The target is a pyridoxamine 5'-phosphate oxidase family protein from Streptomyces canus.

Target sequence: MSRATVQLPAATRAFLARPHTAAFTTLRPDGTPHVTPVRFTFDAATGLVRVTTRAGTRKARNVLAGGPAARTALCQADGFRWVTLEGRAAVTDDPVRLAEAVRRYTDRYRAQPPAPLDLVVIEIAVDRVLSLNLR

Starting nanobody, numbered sequentially along the chain: QVKLQESGGGLVQPGGSLRLSCASSVPLSGINVTGWYRQAPGKQRELVAGISSIGSTEYADSVKGRFTISRDDAKNTVFLQMNSLTTEDTAVYYCNAFTLPGGRVDLYWGQGTQVTVSS

The two are predicted to dock like this:
């Protein structure tokens, strides 16, 4: 399934371009939510969100357990301004995709991410965008 | 420290082919991922293709079916075969190496080689 390109207004793109953490929500196997702050990158050209993490973390295990239907949400908020990016997620340890995730993280945050031996990337194909107060 | 040297760029007509080379100062087995990026005037640098030490590959959607990344470990060289070129492929192409020594990320870049697709 090809990823749908999500068209974003200029104000939304500008807000997301600022380096910021976001609340990342995944569902446990029992349907209860898990929410933690994460650093992330968003590629507006492909609609892909990337979150680097360790394979054994709750967020990574939740995405794996949800299989191809795993939906996630990621919300960047600054005061009353916010954007939520929703989409289907998958976990990969492919070396090329890891390298690209690390490169984008480094560009956005001007710091390298932690790179443990069990590094994985959660890739989210964004198909819905919610926002408020961006003007 | 990894040094990368690109070669093979030049001027080519639409529909033509070019083969880019990236020679590494170290064995490719010591590099987790070698990749090709490109930057057109006024645009951001973008991934074109990557190949890992175990041979896995990824391609940008815009080049799938036209470009092929490969490696020759004996020559410490990674290649990008570019077929069916269009004017949209005009850019400076950069070789990149990604290493993870001891849980640290190191990124290395070549100087770049110009590819111009023009009639």
């Amino acid at each position: 399934m090809s990823r749908a390109t999500v068209q974003l207004p200029a104000a939304t793109r500008a807000f997301l371009a600022r380096p910021h953490t976001a609340a990342f929500t995944t569902l446990r196997p029992d349907g209860t939510p898990h929410v933690t702050p994460v650093r992330f990158t968003f590629d507006a050209a492909t609609g892909l969100v990337r979150v680097t993490t360790r394979a054994g973390t709750r967020k990574a295990r939740n995405v794996l357990a949800g299989g191809p239907a795993a939906r996630t949400a990621l919300c960047q908020a600054d005061g009353f301004r916010w954007v939520t990016l929703e989409g289907r997620a998958a976990v990969t340890d492919d070396p090329v995709r890891l390298a690209e995730a690390v490169r984008r993280y480094t560009d956005r945050y001007r710091a390298q991410p932690p790179a443990p031996l069990d590094l994985v990337v959660i890739e989210i194909a964004v198909d819905r965008v919610l926002s408020l107060n961006l003007r | 420290q990894v040094k990368l040297q690109e070669s093979g760029g030049g001027l080519v007509q639409p529909g033509g082919s070019l083969r880019l080379s990236c020679a590494s100062s170290v064995p490719l087995s010591g590099i987790n991922v070698t990749g090709w990026y490109r930057q057109a005037p006024g645009k951001q640098r973008e991934l074109v293709a990557g190949i890992s030490s175990i041979g896995s590959t990824e391609y940008a959607d815009s080049v799938k079916g036209r470009f092929t990344i490969s490696r020759d470990d004996a020559k410490n060289t990674v290649f990008l075969q570019m077929n069916s070129l269009t004017t949209e492929d005009t850019a400076v192409y950069y070789c990149n190496a990604f290493t993870l020594p001891g849980g640290r990320v190191d990124l290395y870049w070549g100087q770049g080689t110009q590819v111009t697709v023009s009639s």

All structures and effects here are computed, not measured, and come from comparing predicted interfaces.

P101R, in CDR3, yields a binder predicted to grip the target far more firmly than the starting design. Neither proline nor arginine makes a steady contact here, but binder E58 gains a salt bridge to target R97. Replacing the rigid proline may let the loop settle differently, though the contacts do not establish the cause. This design becomes the template, the best so far and the base for further mutations.

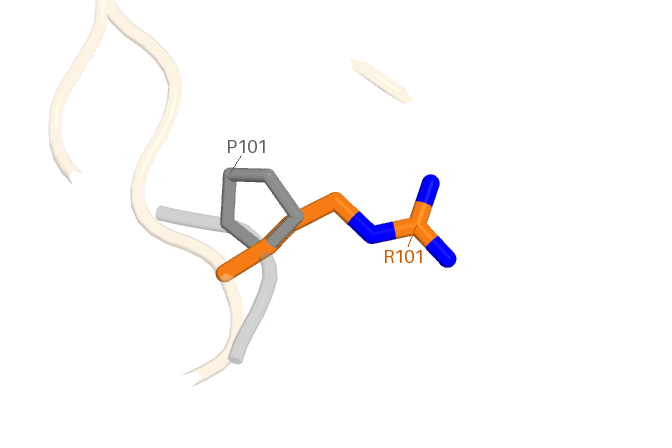
P101R, with no target residue close enough to draw; close-ups show old side chains in gray, new ones in orange and target residues in blue. Only one of the repeated predictions is pictured each time, with dashes for its possible hydrogen bonds; the text follows the consensus of the predictions, so the two can differ.

According to the model, L107Y in CDR3 leaves binding about the same. The leucine packs against target R103. Tyrosine also reaches V102 and hydrogen-bonds to the backbone of target A99 and R103, but these additions bring no clear benefit, and the template stays.

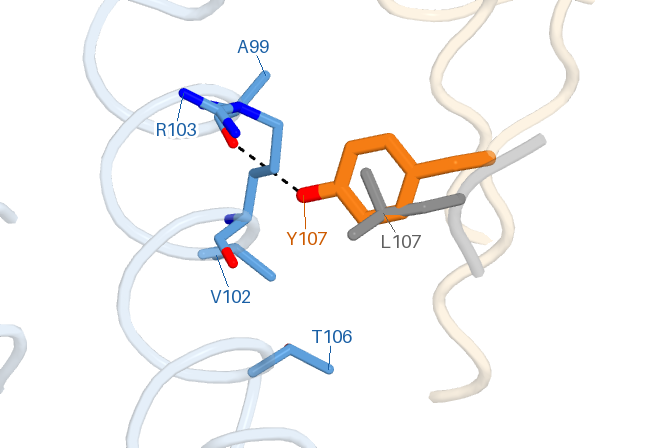
L107Y beside target A99, V102, R103 and T106.

In silico, affinity with S52R in CDR2 falls far below the template's. The small serine rests against target P95, whereas the arginine variant has no reliable predicted placement. A long, charged side chain is probably too much for this spot at the start of the target's helix.

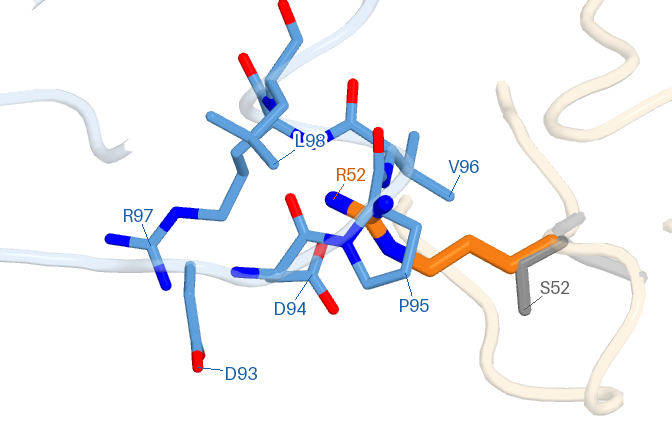
S52R laid onto the template's pose, with target D93 through L98.

The predicted effect of L107F is favorable for binding. Phenylalanine keeps the leucine's contact with target R103 and adds V102, while binder S56 gains a hydrogen bond to target D94. The ring seems to suit the valine and the arginine's hydrocarbon stem. Tyrosine covers the same residues without a gain, so its hydroxyl may cost as much to bury as its hydrogen bonds return. L107F joins the template.

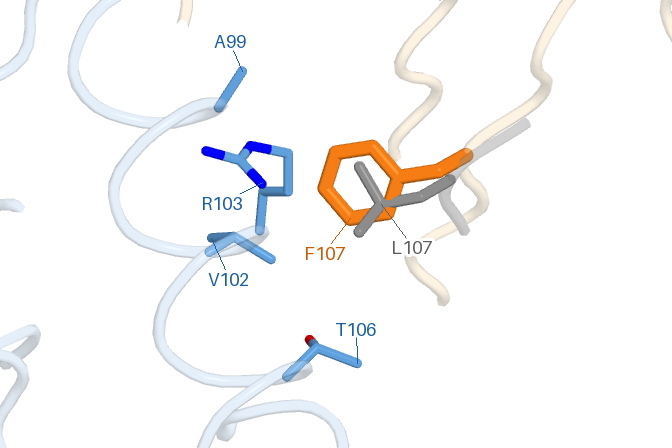
L107F beside target A99, V102, R103 and T106.

With E58D in CDR2, predicted affinity holds. The shorter aspartate still touches target V96 and R97, giving up both the salt bridge to R97 and an unfavorable approach to the like-charged D94. These changes may offset each other. Binder S56 also loses its hydrogen bond, and the template keeps E58.

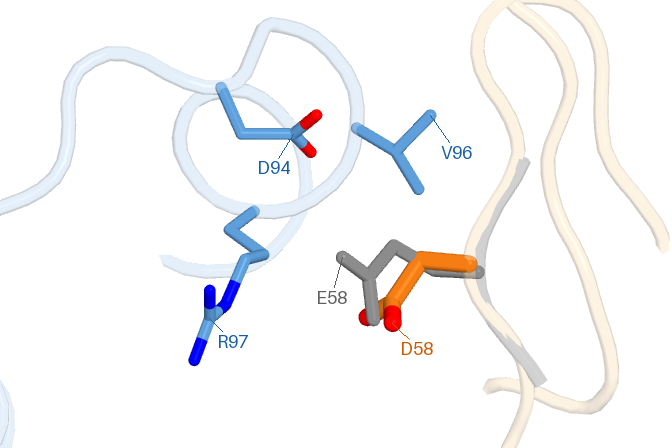
E58D near target D94, V96 and R97.

G50L, also in CDR2, gives a binder expected to hold the target much less firmly than the template. Glycine only grazes target V96. Leucine packs against it, but binder E58 loses its contacts with target R97, including the salt bridge, and moves away from D94. The added bulk probably wedges this part of the interface apart.

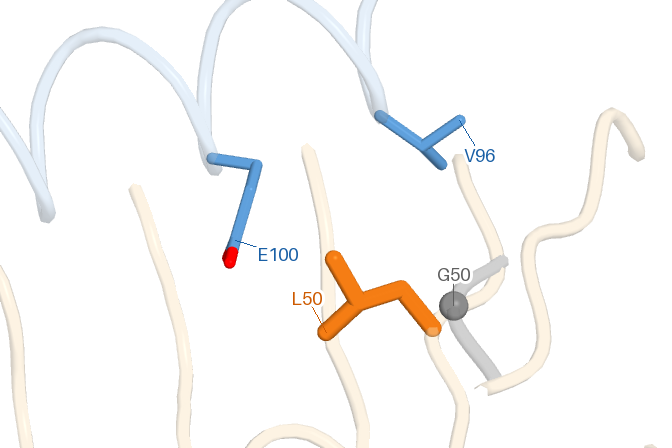
G50L near target V96 and E100.

According to the model, S52F together with G103W in CDR3 greatly decreases binding. In the template, binder S52 sits on target P95 and binder G103 just brushes target A115. With large rings at both positions, no convincing complex emerges. Either could be responsible, although the S52R result also suggests limited room at position 52.

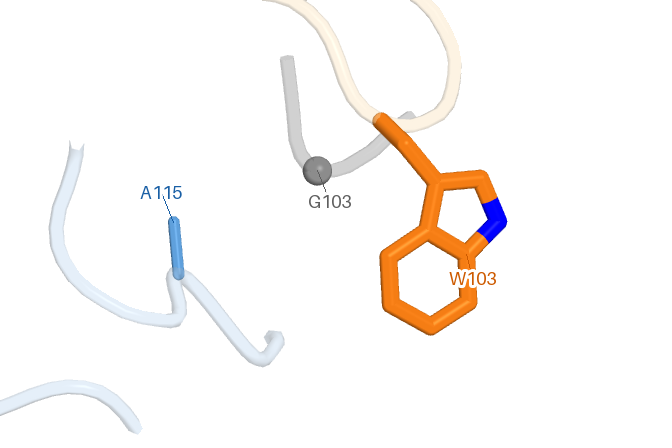
G103W laid onto the template's pose, near target A115.

The computed affinity of the CDR3 variant L100D declines sharply from the template's. The leucine makes only glancing contact with target A115, and the aspartate variant cannot be placed with confidence. A short, negative side chain may be a poor match for the nonpolar residues and backbone carbonyls of this target loop.

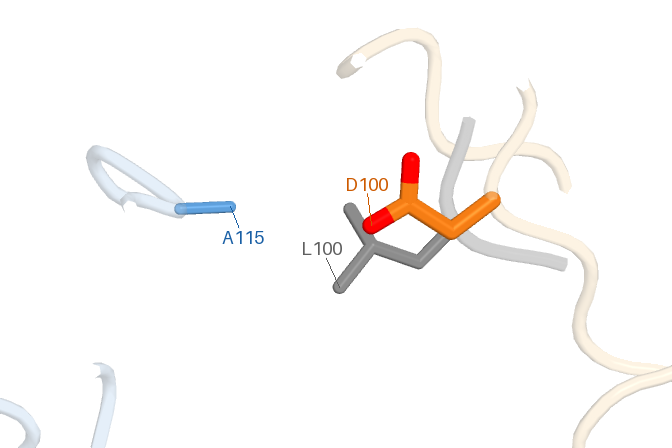
L100D laid onto the template's pose, near target A115.

R104F, in CDR3, is predicted to be neutral for binding. Neither side chain touches the target consistently, which fits a position that can trade its charge for a ring. The template keeps the arginine.

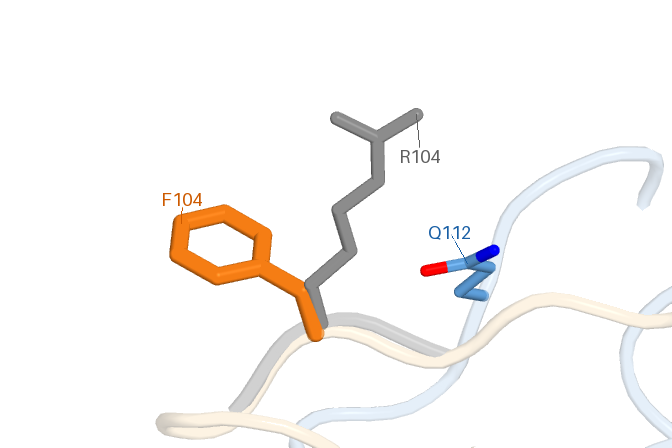
R104F near target Q112.

As a result of S56L in CDR2 and R104Y, predicted affinity drops steeply, and the binder's position becomes uncertain. Leucine cannot make the serine's hydrogen bond to target D94, while binder R104 has no steady contact to lose. Since position 104 tolerates phenylalanine, a greasy side chain beside the target's aspartate is the likelier problem, but this design does not separate the two.

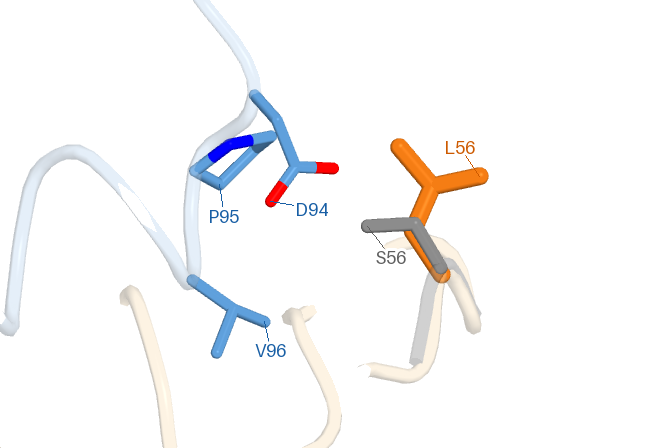
S56L laid onto the template's pose, with target D94, P95 and V96.

R104A yields a binder predicted to grip less firmly than the template. Alanine, like arginine, makes no lasting contact. The hydrogen bond from binder S56 to target D94 disappears, but it also does so with E58D at no clear cost, so the contacts leave this decline unexplained.

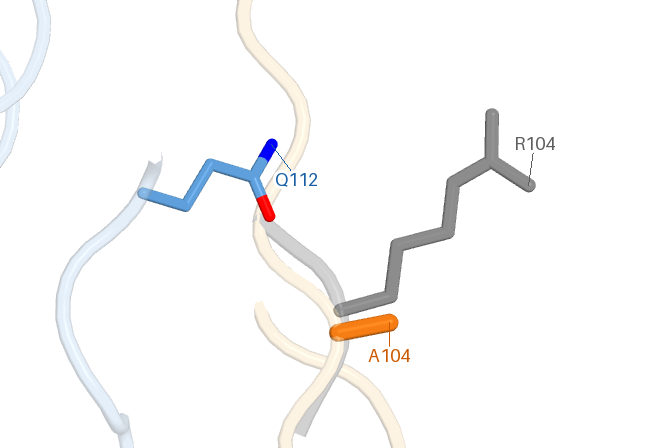
R104A near target Q112.

In the model, V105H in CDR3 leaves binding essentially unaffected. Histidine keeps the valine's packing on target V102 and Q112 and the backbone hydrogen bond to Q112, and extends to A115. There appears to be room for a ring, though this fairly polar one offers no advantage and is not kept.

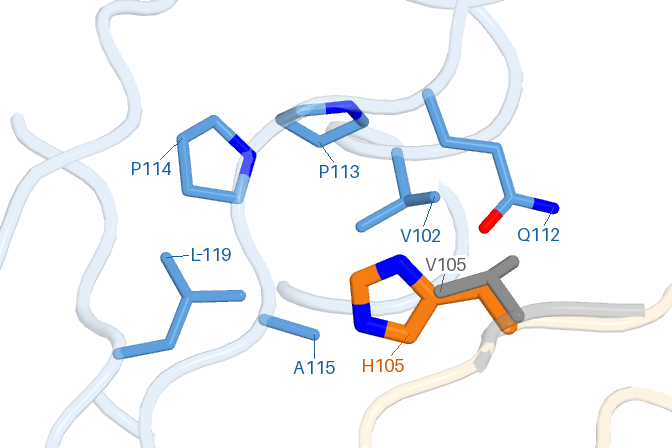
V105H with target V102, Q112 through A115, and L119.

In silico, V33I in CDR1 leaves affinity far below the template's. The valine nestles among target P95, V96 and A99. Isoleucine is just one carbon larger, yet the prediction no longer settles on a dependable pose, suggesting a very tight fit against the helix.

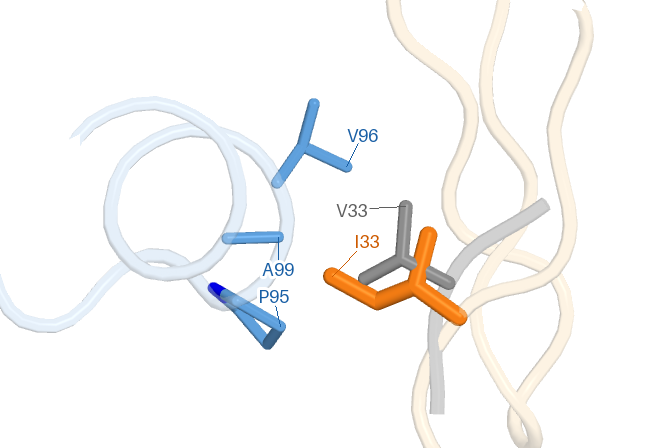
V33I laid onto the template's pose, with target P95, V96 and A99.

The modelled effect of F98M with R104E, both in CDR3, is strongly unfavorable, and no trustworthy pose is found. The pair replaces a ring that packs on target A99 and V102 with a flexible chain, and reverses a charge that has no steady partner. Losing the ring is a plausible cause, but neither mutation is tested alone.

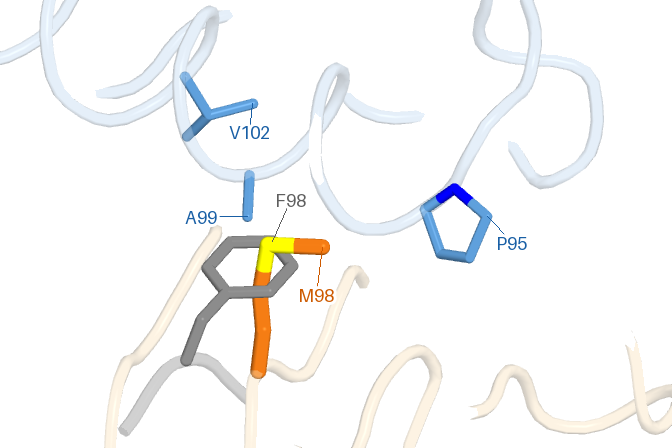
F98M laid onto the template's pose, with target P95, A99 and V102.

With L100R and V105F together, predicted affinity increases. Where leucine only skims target A115, binder R100 packs on A115 and L117 and hydrogen-bonds to the backbone of A115 and P116. Binder F105 retains the valine's contacts with target V102 and Q112, including the backbone hydrogen bond, and adds A115 and L119. Arginine can donate to exposed carbonyls, and phenylalanine can cover a nonpolar patch, so both may contribute, though their shares are unknown. Both enter the template.

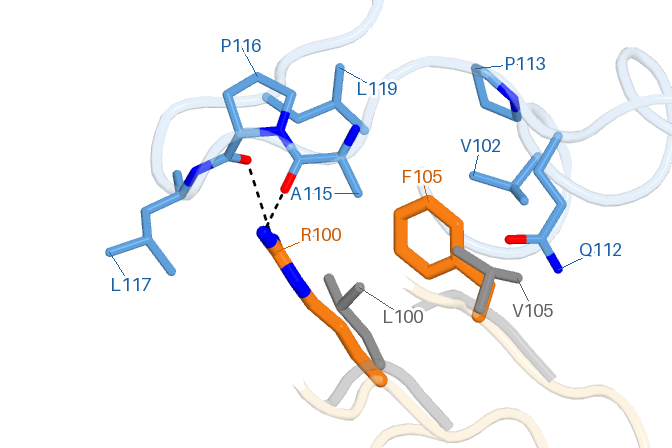
L100R and V105F with target V102, Q112, P113, A115, P116, L117 and L119.

V33F produces a binder expected to grip far more weakly than the template. The ring touches target V96 and A99 but loses the valine's contact with P95. Elsewhere, binder Y37 loses a hydrogen bond to target R103, binder L47 leaves target E100, and binder R100 stops packing on target A115. As with isoleucine, the side chain seems too large, here apparently shifting the whole binder.

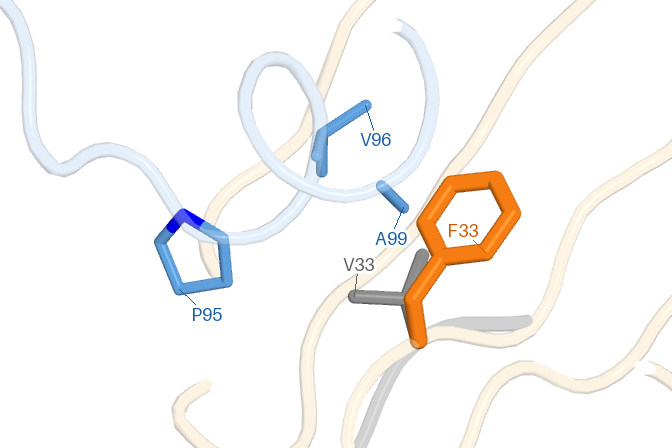
V33F against target P95, V96 and A99.

According to the model, S56N makes little difference to binding. Asparagine exchanges the serine's hydrogen bond to target D94 for packing on P95. That bond therefore looks dispensable, at least with another small polar residue in place. The template keeps S56.

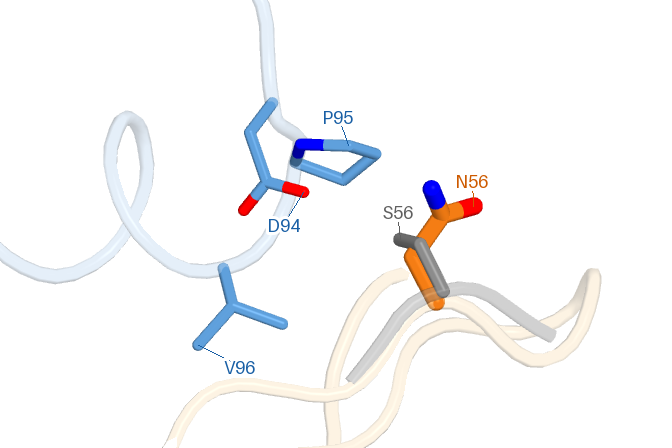
S56N near target D94, P95 and V96.

The computed affinity of the F98W and F107S double mutant declines relative to the template. Tryptophan keeps the contacts with target A99 and V102 and adds R103, but serine gives up the hold that F107 has on V102 and R103. Binder R100 also stops packing on target A115 and L117, and binder F105 on Q112. The missing ring at 107, extra bulk at 98, or both may unsettle CDR3.

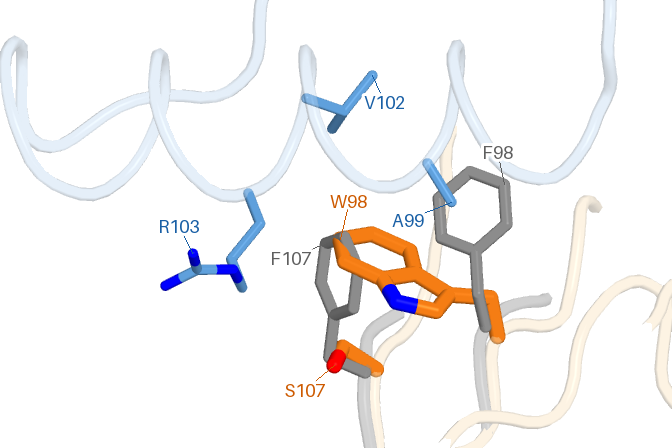
F98W and F107S with target A99, V102 and R103.

The best design carries L100R, P101R, V105F and L107F. It has a confidently modelled interface and is predicted to bind far better than the starting nanobody.

Final sequence: QVKLQESGGGLVQPGGSLRLSCASSVPLSGINVTGWYRQAPGKQRELVAGISSIGSTEYADSVKGRFTISRDDAKNTVFLQMNSLTTEDTAVYYCNAFTRRGGRFDFYWGQGTQVTVSS

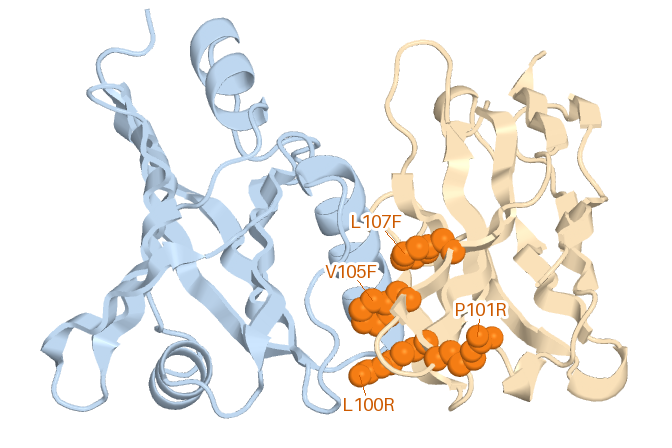
The final complex, with the target in pale blue, the binder in pale orange and the mutated side chains as orange spheres.

The predictions favor a binder that fits closely along the target's helix from P95 to R103 and extends onto the neighboring Q112 to L119 stretch. At the start of the helix, they favor small binder side chains: V33 against target P95, V96 and A99, G50 beside V96, and S52 on P95. Binder position 56 accepts serine or asparagine, and 58 accepts either acidic residue. Framework residues Y37, L47 and W109 together cover target E100 and R103.

In CDR3, the favored arrangement places phenylalanines at binder positions 98, 105 and 107 around target V102, and arginine at 100 against the backbone of target A115 and P116, with the gain at 100 and 105 shown only as a pair. Arginine is also preferred to proline at binder position 101, despite making no steady contact. The predictions argue against added bulk at binder positions 33, 50 and 52, aspartate at 100 and alanine at 104. Less certainly, since these changes come in pairs, they also discourage leucine at 56 and removing the rings at 98 or 107.